Engineer: The target is the bacterial ribonuclease VapC: MALRLSLDTSFLIDLQRERLKSERDGPAHRFLRRHADAELFLSTVALGEFAEGFADTEDAIVRAVREQHTLVAIDEATALTYAGILRRLRRSGRLIGTNDLWIGVSSLTHGLAVVTANPEHFRRIDGLHVIAHREQGP

The starting minibinder is: MSEEERARKEAAKEEALAALREFVEENGIDDPVEYEAAKAYIEAHDRPGERFLLAILLPDFFKDPDLFDELMREVDKILGV

Analyst: Every structure and effect on binding here is a computational prediction, not a measurement.

Engineer: Does G49A, in the binder's third helix, reduce affinity?

Analyst: No, predicted affinity increases, making this the running best. Gly49 has only a backbone hydrogen bond to target Ala36. Alanine keeps it, adds one to target Ala38, and rests against Ala36 and Leu40, while binder Leu53 gains contact with target Arg33. The methyl group probably fills a small gap and steadies the helix.

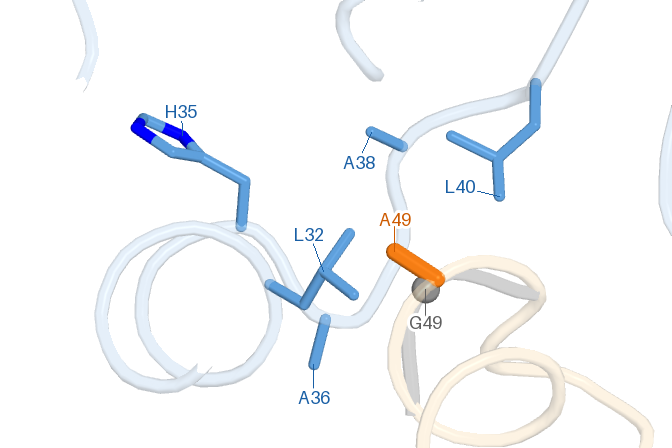
G49A near target Ala36, Ala38 and Leu40, with the old side chain gray, the new one orange and target residues blue. Each close-up shows one of several predicted models, with close polar atoms joined by dashes; only those that persist from model to model count as bonds in the text.

Engineer: Is P48F+F61M, in the same helix, favourable?

Analyst: No, it is predicted to be strongly unfavourable. Pro48 lies against target Asp37 and Ala38, whereas phenylalanine shifts to Ala38 and Glu39. Met61 loses a faint contact with target Arg24, and binder Phe52 and Ile56 lose some hydrophobic packing. Either substitution could be responsible.

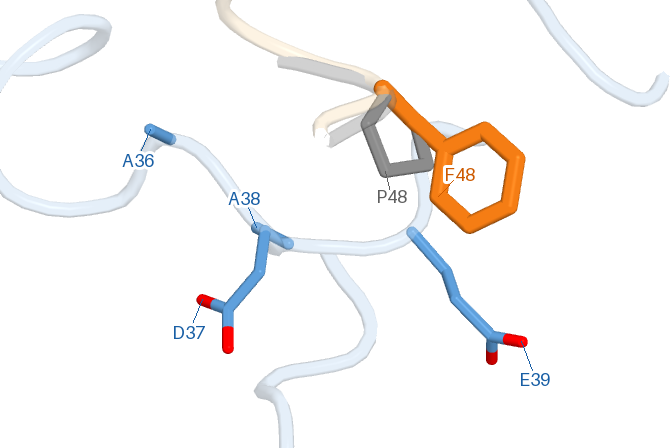
P48F beside target Ala36, Asp37, Ala38 and Glu39.

Engineer: Is R47Y+L53F an upgrade or a downgrade?

Analyst: A large predicted downgrade, with no reliable placement on the target. In the running best, Arg47, in the loop before helix three, touches target Ala36, and Leu53 nestles against target His29, Leu32 and Arg33. Aromatic rings may fit poorly at either site.

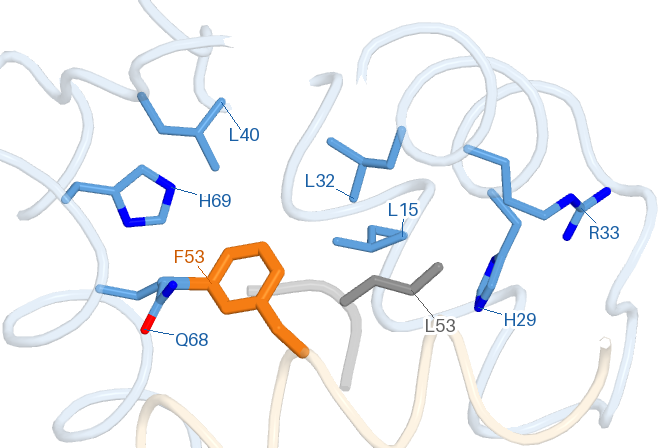
L53F near target His29, Leu32 and Arg33.

Engineer: What is the net effect of R47D+F52R?

Analyst: A large computed loss, and the binding pose becomes uncertain. Binder Phe52 sits in a mostly hydrophobic pocket that includes target Leu7, Leu12, Leu15, Leu32, Leu40 and Val65. Burying arginine there should be costly, though the charge reversal at binder position 47 may also contribute.

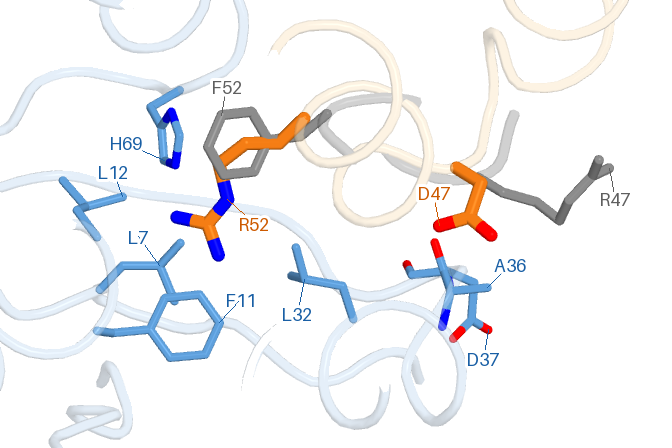
R47D+F52R laid onto the earlier pose, near target Leu7, Leu12, Leu32, Ala36 and Asp37.

Engineer: Does V33E+L57H weaken binding?

Analyst: No, binding is predicted to strengthen, and the pair joins the running best. Binder position 33, in helix two, has no lasting target contact either way. In helix three, Leu57 only leans on target Arg24, while histidine touches Arg19 too and hydrogen-bonds to Arg24 and His29. Binder Ile56 also trades target Ile61 for Leu15. A polar ring seems suited to this polar patch, although its effect is not isolated.

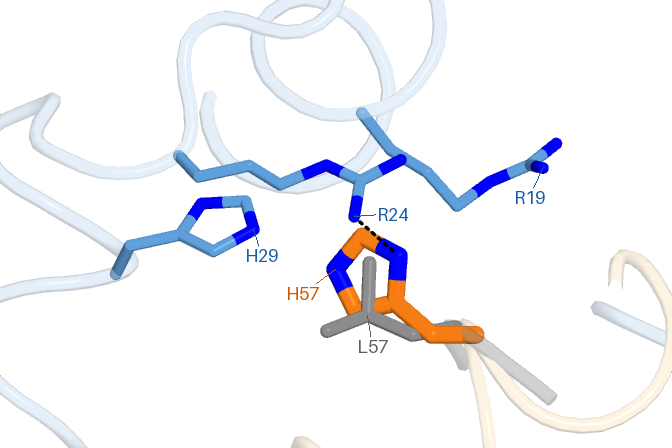
L57H among target Arg19, Arg24 and His29.

Engineer: Is A49L+L53F a favourable change?

Analyst: No, the prediction is much worse, with no dependable pose. Binder Ala49 fits against target Ala36 and Leu40, and Leu53 against target His29, Leu32 and Arg33. Enlarging both may overcrowd that face of the helix.

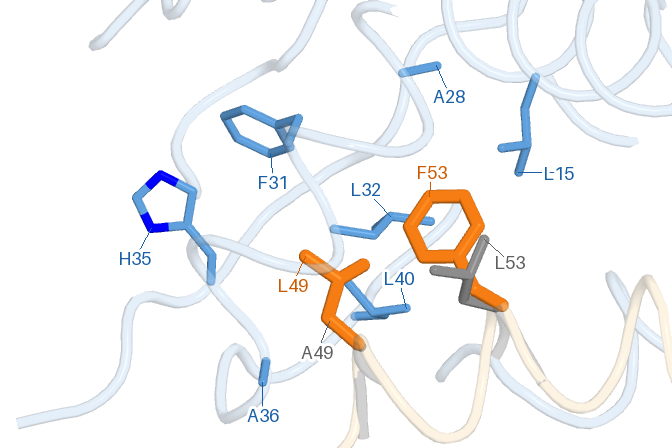
A49L+L53F laid onto the earlier pose, near target Leu15, Leu32, Ala36 and Leu40.

Engineer: Does A49G+H57L rank as an upgrade or a downgrade?

Analyst: A predicted downgrade. Restoring these starting residues removes binder position 49's packing and its bond to target Ala38, along with position 57's bonds to target Arg24 and His29. Binder Glu33 remains, so it evidently cannot make up for both reversions.

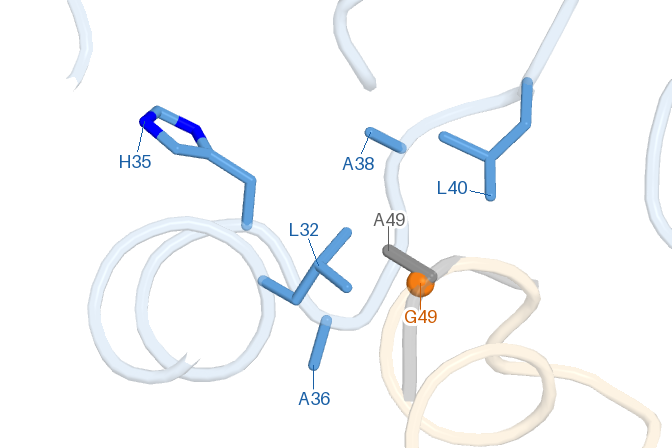
A49G near target Ala36, Ala38 and Leu40.

Engineer: What net effect does P48L have?

Analyst: A large loss in predicted binding, and the complex is no longer clearly defined. Binder Pro48 lies along the target loop at Asp37, Ala38 and Glu39. Proline's rigid ring suits the start of a helix, and leucine probably cannot hold that shape.

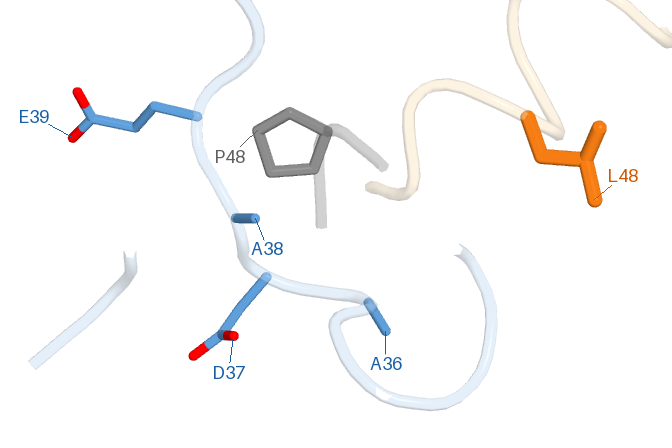
P48L laid onto the earlier pose, beside target Ala36 through Glu39.

Engineer: Does R47V lower affinity?

Analyst: Yes, predicted affinity falls sharply, and no trustworthy pose emerges. Binder Arg47's modest contact with target Ala36 hardly explains that. Its charge may complement nearby target Asp37, or branched valine may distort the binder's loop.

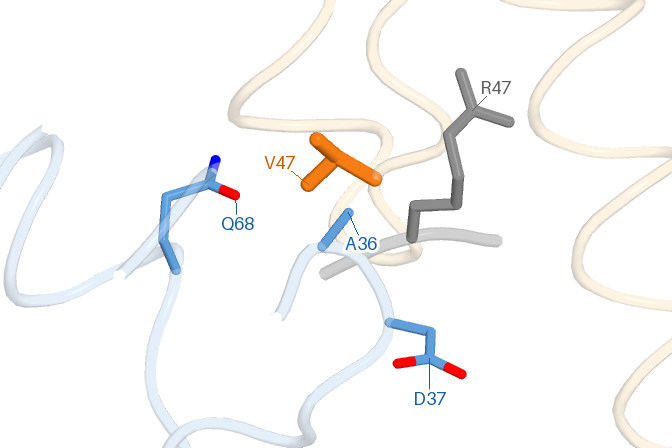
R47V laid onto the earlier pose, with target Ala36, Asp37 and Gln68.

Engineer: Is R51Q+P59D, both in helix three, good for binding?

Analyst: No, it is computed to be very unfavourable, leaving the docking unresolved. Binder Arg51 hydrogen-bonds to target Gln68, and Pro59 touches target Ala60. Glutamine may not reach as far, and aspartate puts charge at a nonpolar contact, but their effects cannot be separated.

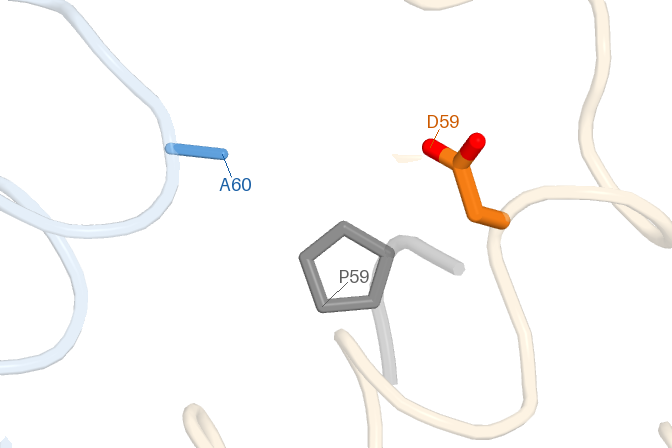
P59D laid onto the earlier pose, beside target Ala60.

Engineer: Is L54H+D76N a step up or down?

Analyst: A predicted step up, and it becomes the running best. In helix four, binder Asp76 sits near target Glu67, two negative charges together. Asparagine replaces that repulsion with a hydrogen bond, and binder Tyr41 gains packing against target Gln68. Position 54, in helix three, has no consistent target contact before or after, so D76N is the likelier cause, though unproven.

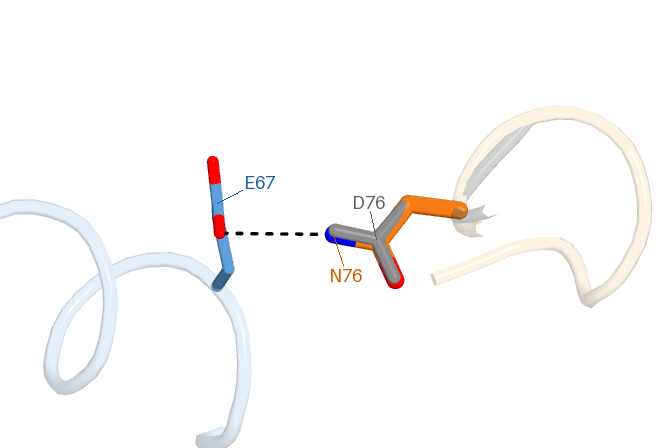
D76N beside target Glu67.

Engineer: What is the net effect of A49L alone?

Analyst: A large modelled loss. Leucine touches more of the target than alanine does, adding Leu32, His35 and Ala38, but the backbone bond to Ala38 disappears, as does binder Pro48's contact there. The extra bulk seems to wedge the backbones apart, so more contact need not mean a better fit.

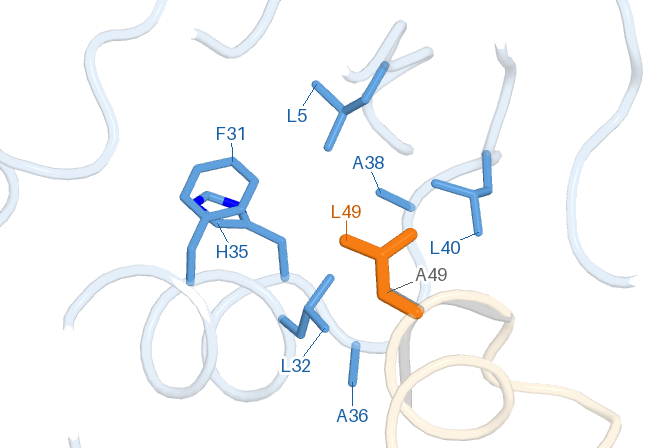
A49L among target Leu32, His35, Ala36, Ala38 and Leu40.

Engineer: Does P48I cost any affinity?

Analyst: Yes, a great deal in the prediction, which finds no convincing pose. Binder Pro48 rests on target Asp37 and Ala38. As with leucine, a hydrophobic side chain apparently cannot stand in for proline's backbone constraint.

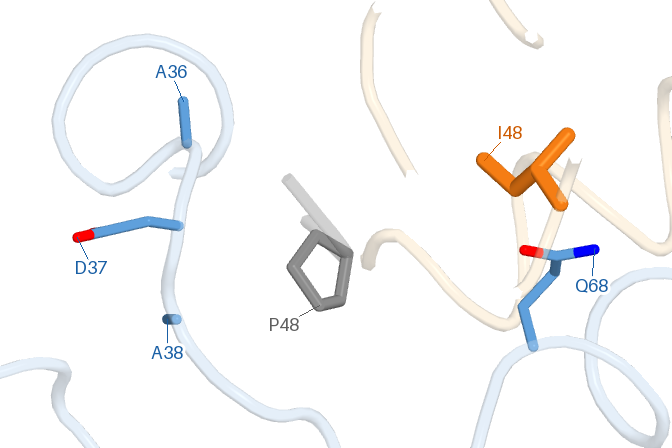
P48I laid onto the earlier pose, near target Ala36, Asp37 and Ala38.

Engineer: Is P48W favourable?

Analyst: No, it is predicted to be far worse. Tryptophan leaves target Asp37 for Glu39, keeps Ala38 and makes a backbone bond to Ala36. However, binder Ala49 loses its backbone bond to target Ala38, and binder Glu50 its bond to target Ala36. The large ring probably pushes the helix tip out of register.

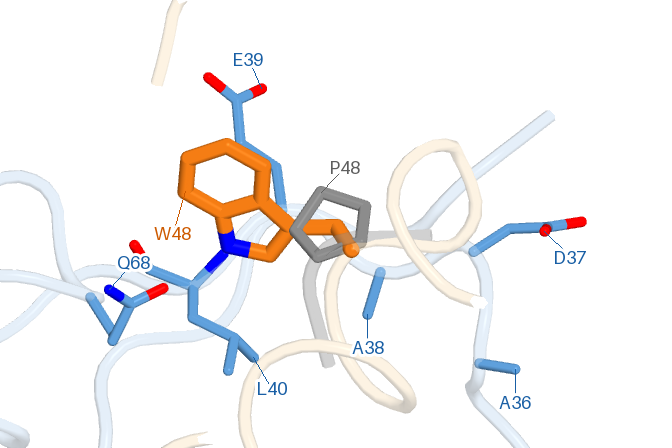
P48W beside target Ala36 through Leu40.

Engineer: Is L53P an upgrade or a downgrade?

Analyst: A steep computed downgrade, without a credible pose. Proline gives up the leucine side chain that meets target His29, Leu32 and Arg33. This far into the helix, it probably also disrupts the backbone next to binder Phe52.

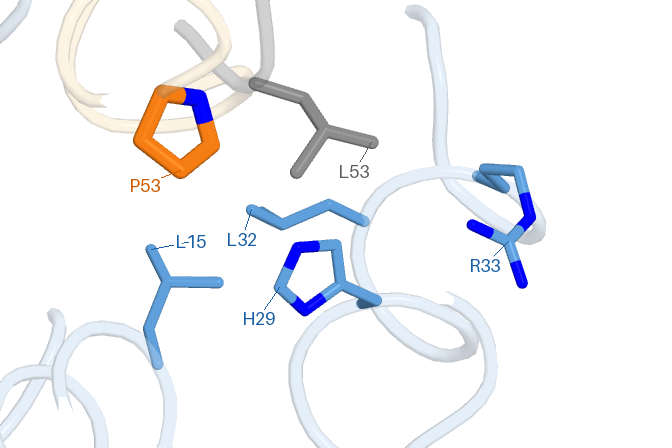
L53P laid onto the earlier pose, near target Leu15, His29, Leu32 and Arg33.

Engineer: What does F68M+N76A, in helix four, do overall?

Analyst: It gives a net loss in predicted binding. Binder Phe68 has no regular target contact, and methionine only grazes target Ala60. Ala76 cannot hydrogen-bond to target Glu67, and binder Val81 loses its contact there too. That suggests the bond has value beyond removing a repulsion, though F68M may share the blame.

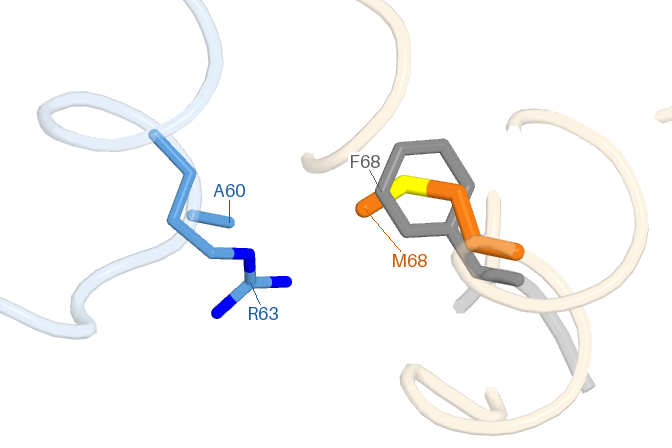
F68M near target Ala60 and Arg63.

Engineer: Which candidate is best overall?

Analyst: The one carrying V33E+G49A+L54H+L57H+D76N, with a confidently modelled interface and far better predicted binding than the start.

Its sequence is: MSEEERARKEAAKEEALAALREFVEENGIDDPEEYEAAKAYIEAHDRPAERFLHAIHLPDFFKDPDLFDELMREVNKILGV

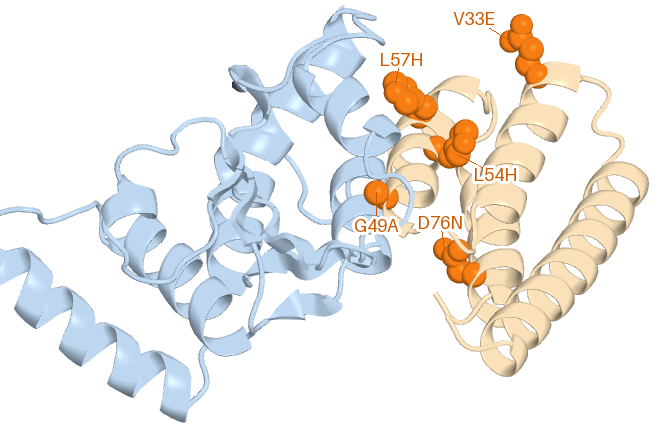
The final complex, with the target pale blue, the binder pale orange and side chains that differ from the start as orange spheres.

Engineer: What does this target want from a binder?

Analyst: The predictions favour a helix that sets Phe52 into the target's hydrophobic pocket, flanked by aliphatic Leu53 and Ile56. At its tip they favour Arg47, rigid Pro48 and small Ala49, with backbone bonds from binder positions 49 and 50 to the target loop around Ala36.

Around that core, the favoured design matches polar groups: binder His57 with target Arg24 and His29, binder Tyr41 and Arg51 with target Gln68, and neutral binder Asn76 with target Glu67. Binder Asp60 and Asp69 form salt bridges to target Arg19 and Arg63, though neither was varied.

The predictions argue most directly against bulk at binder positions 48 and 49, valine at 47 and proline at 53. Paired substitutions also suggest avoiding charge in the pocket and an acid facing target Glu67.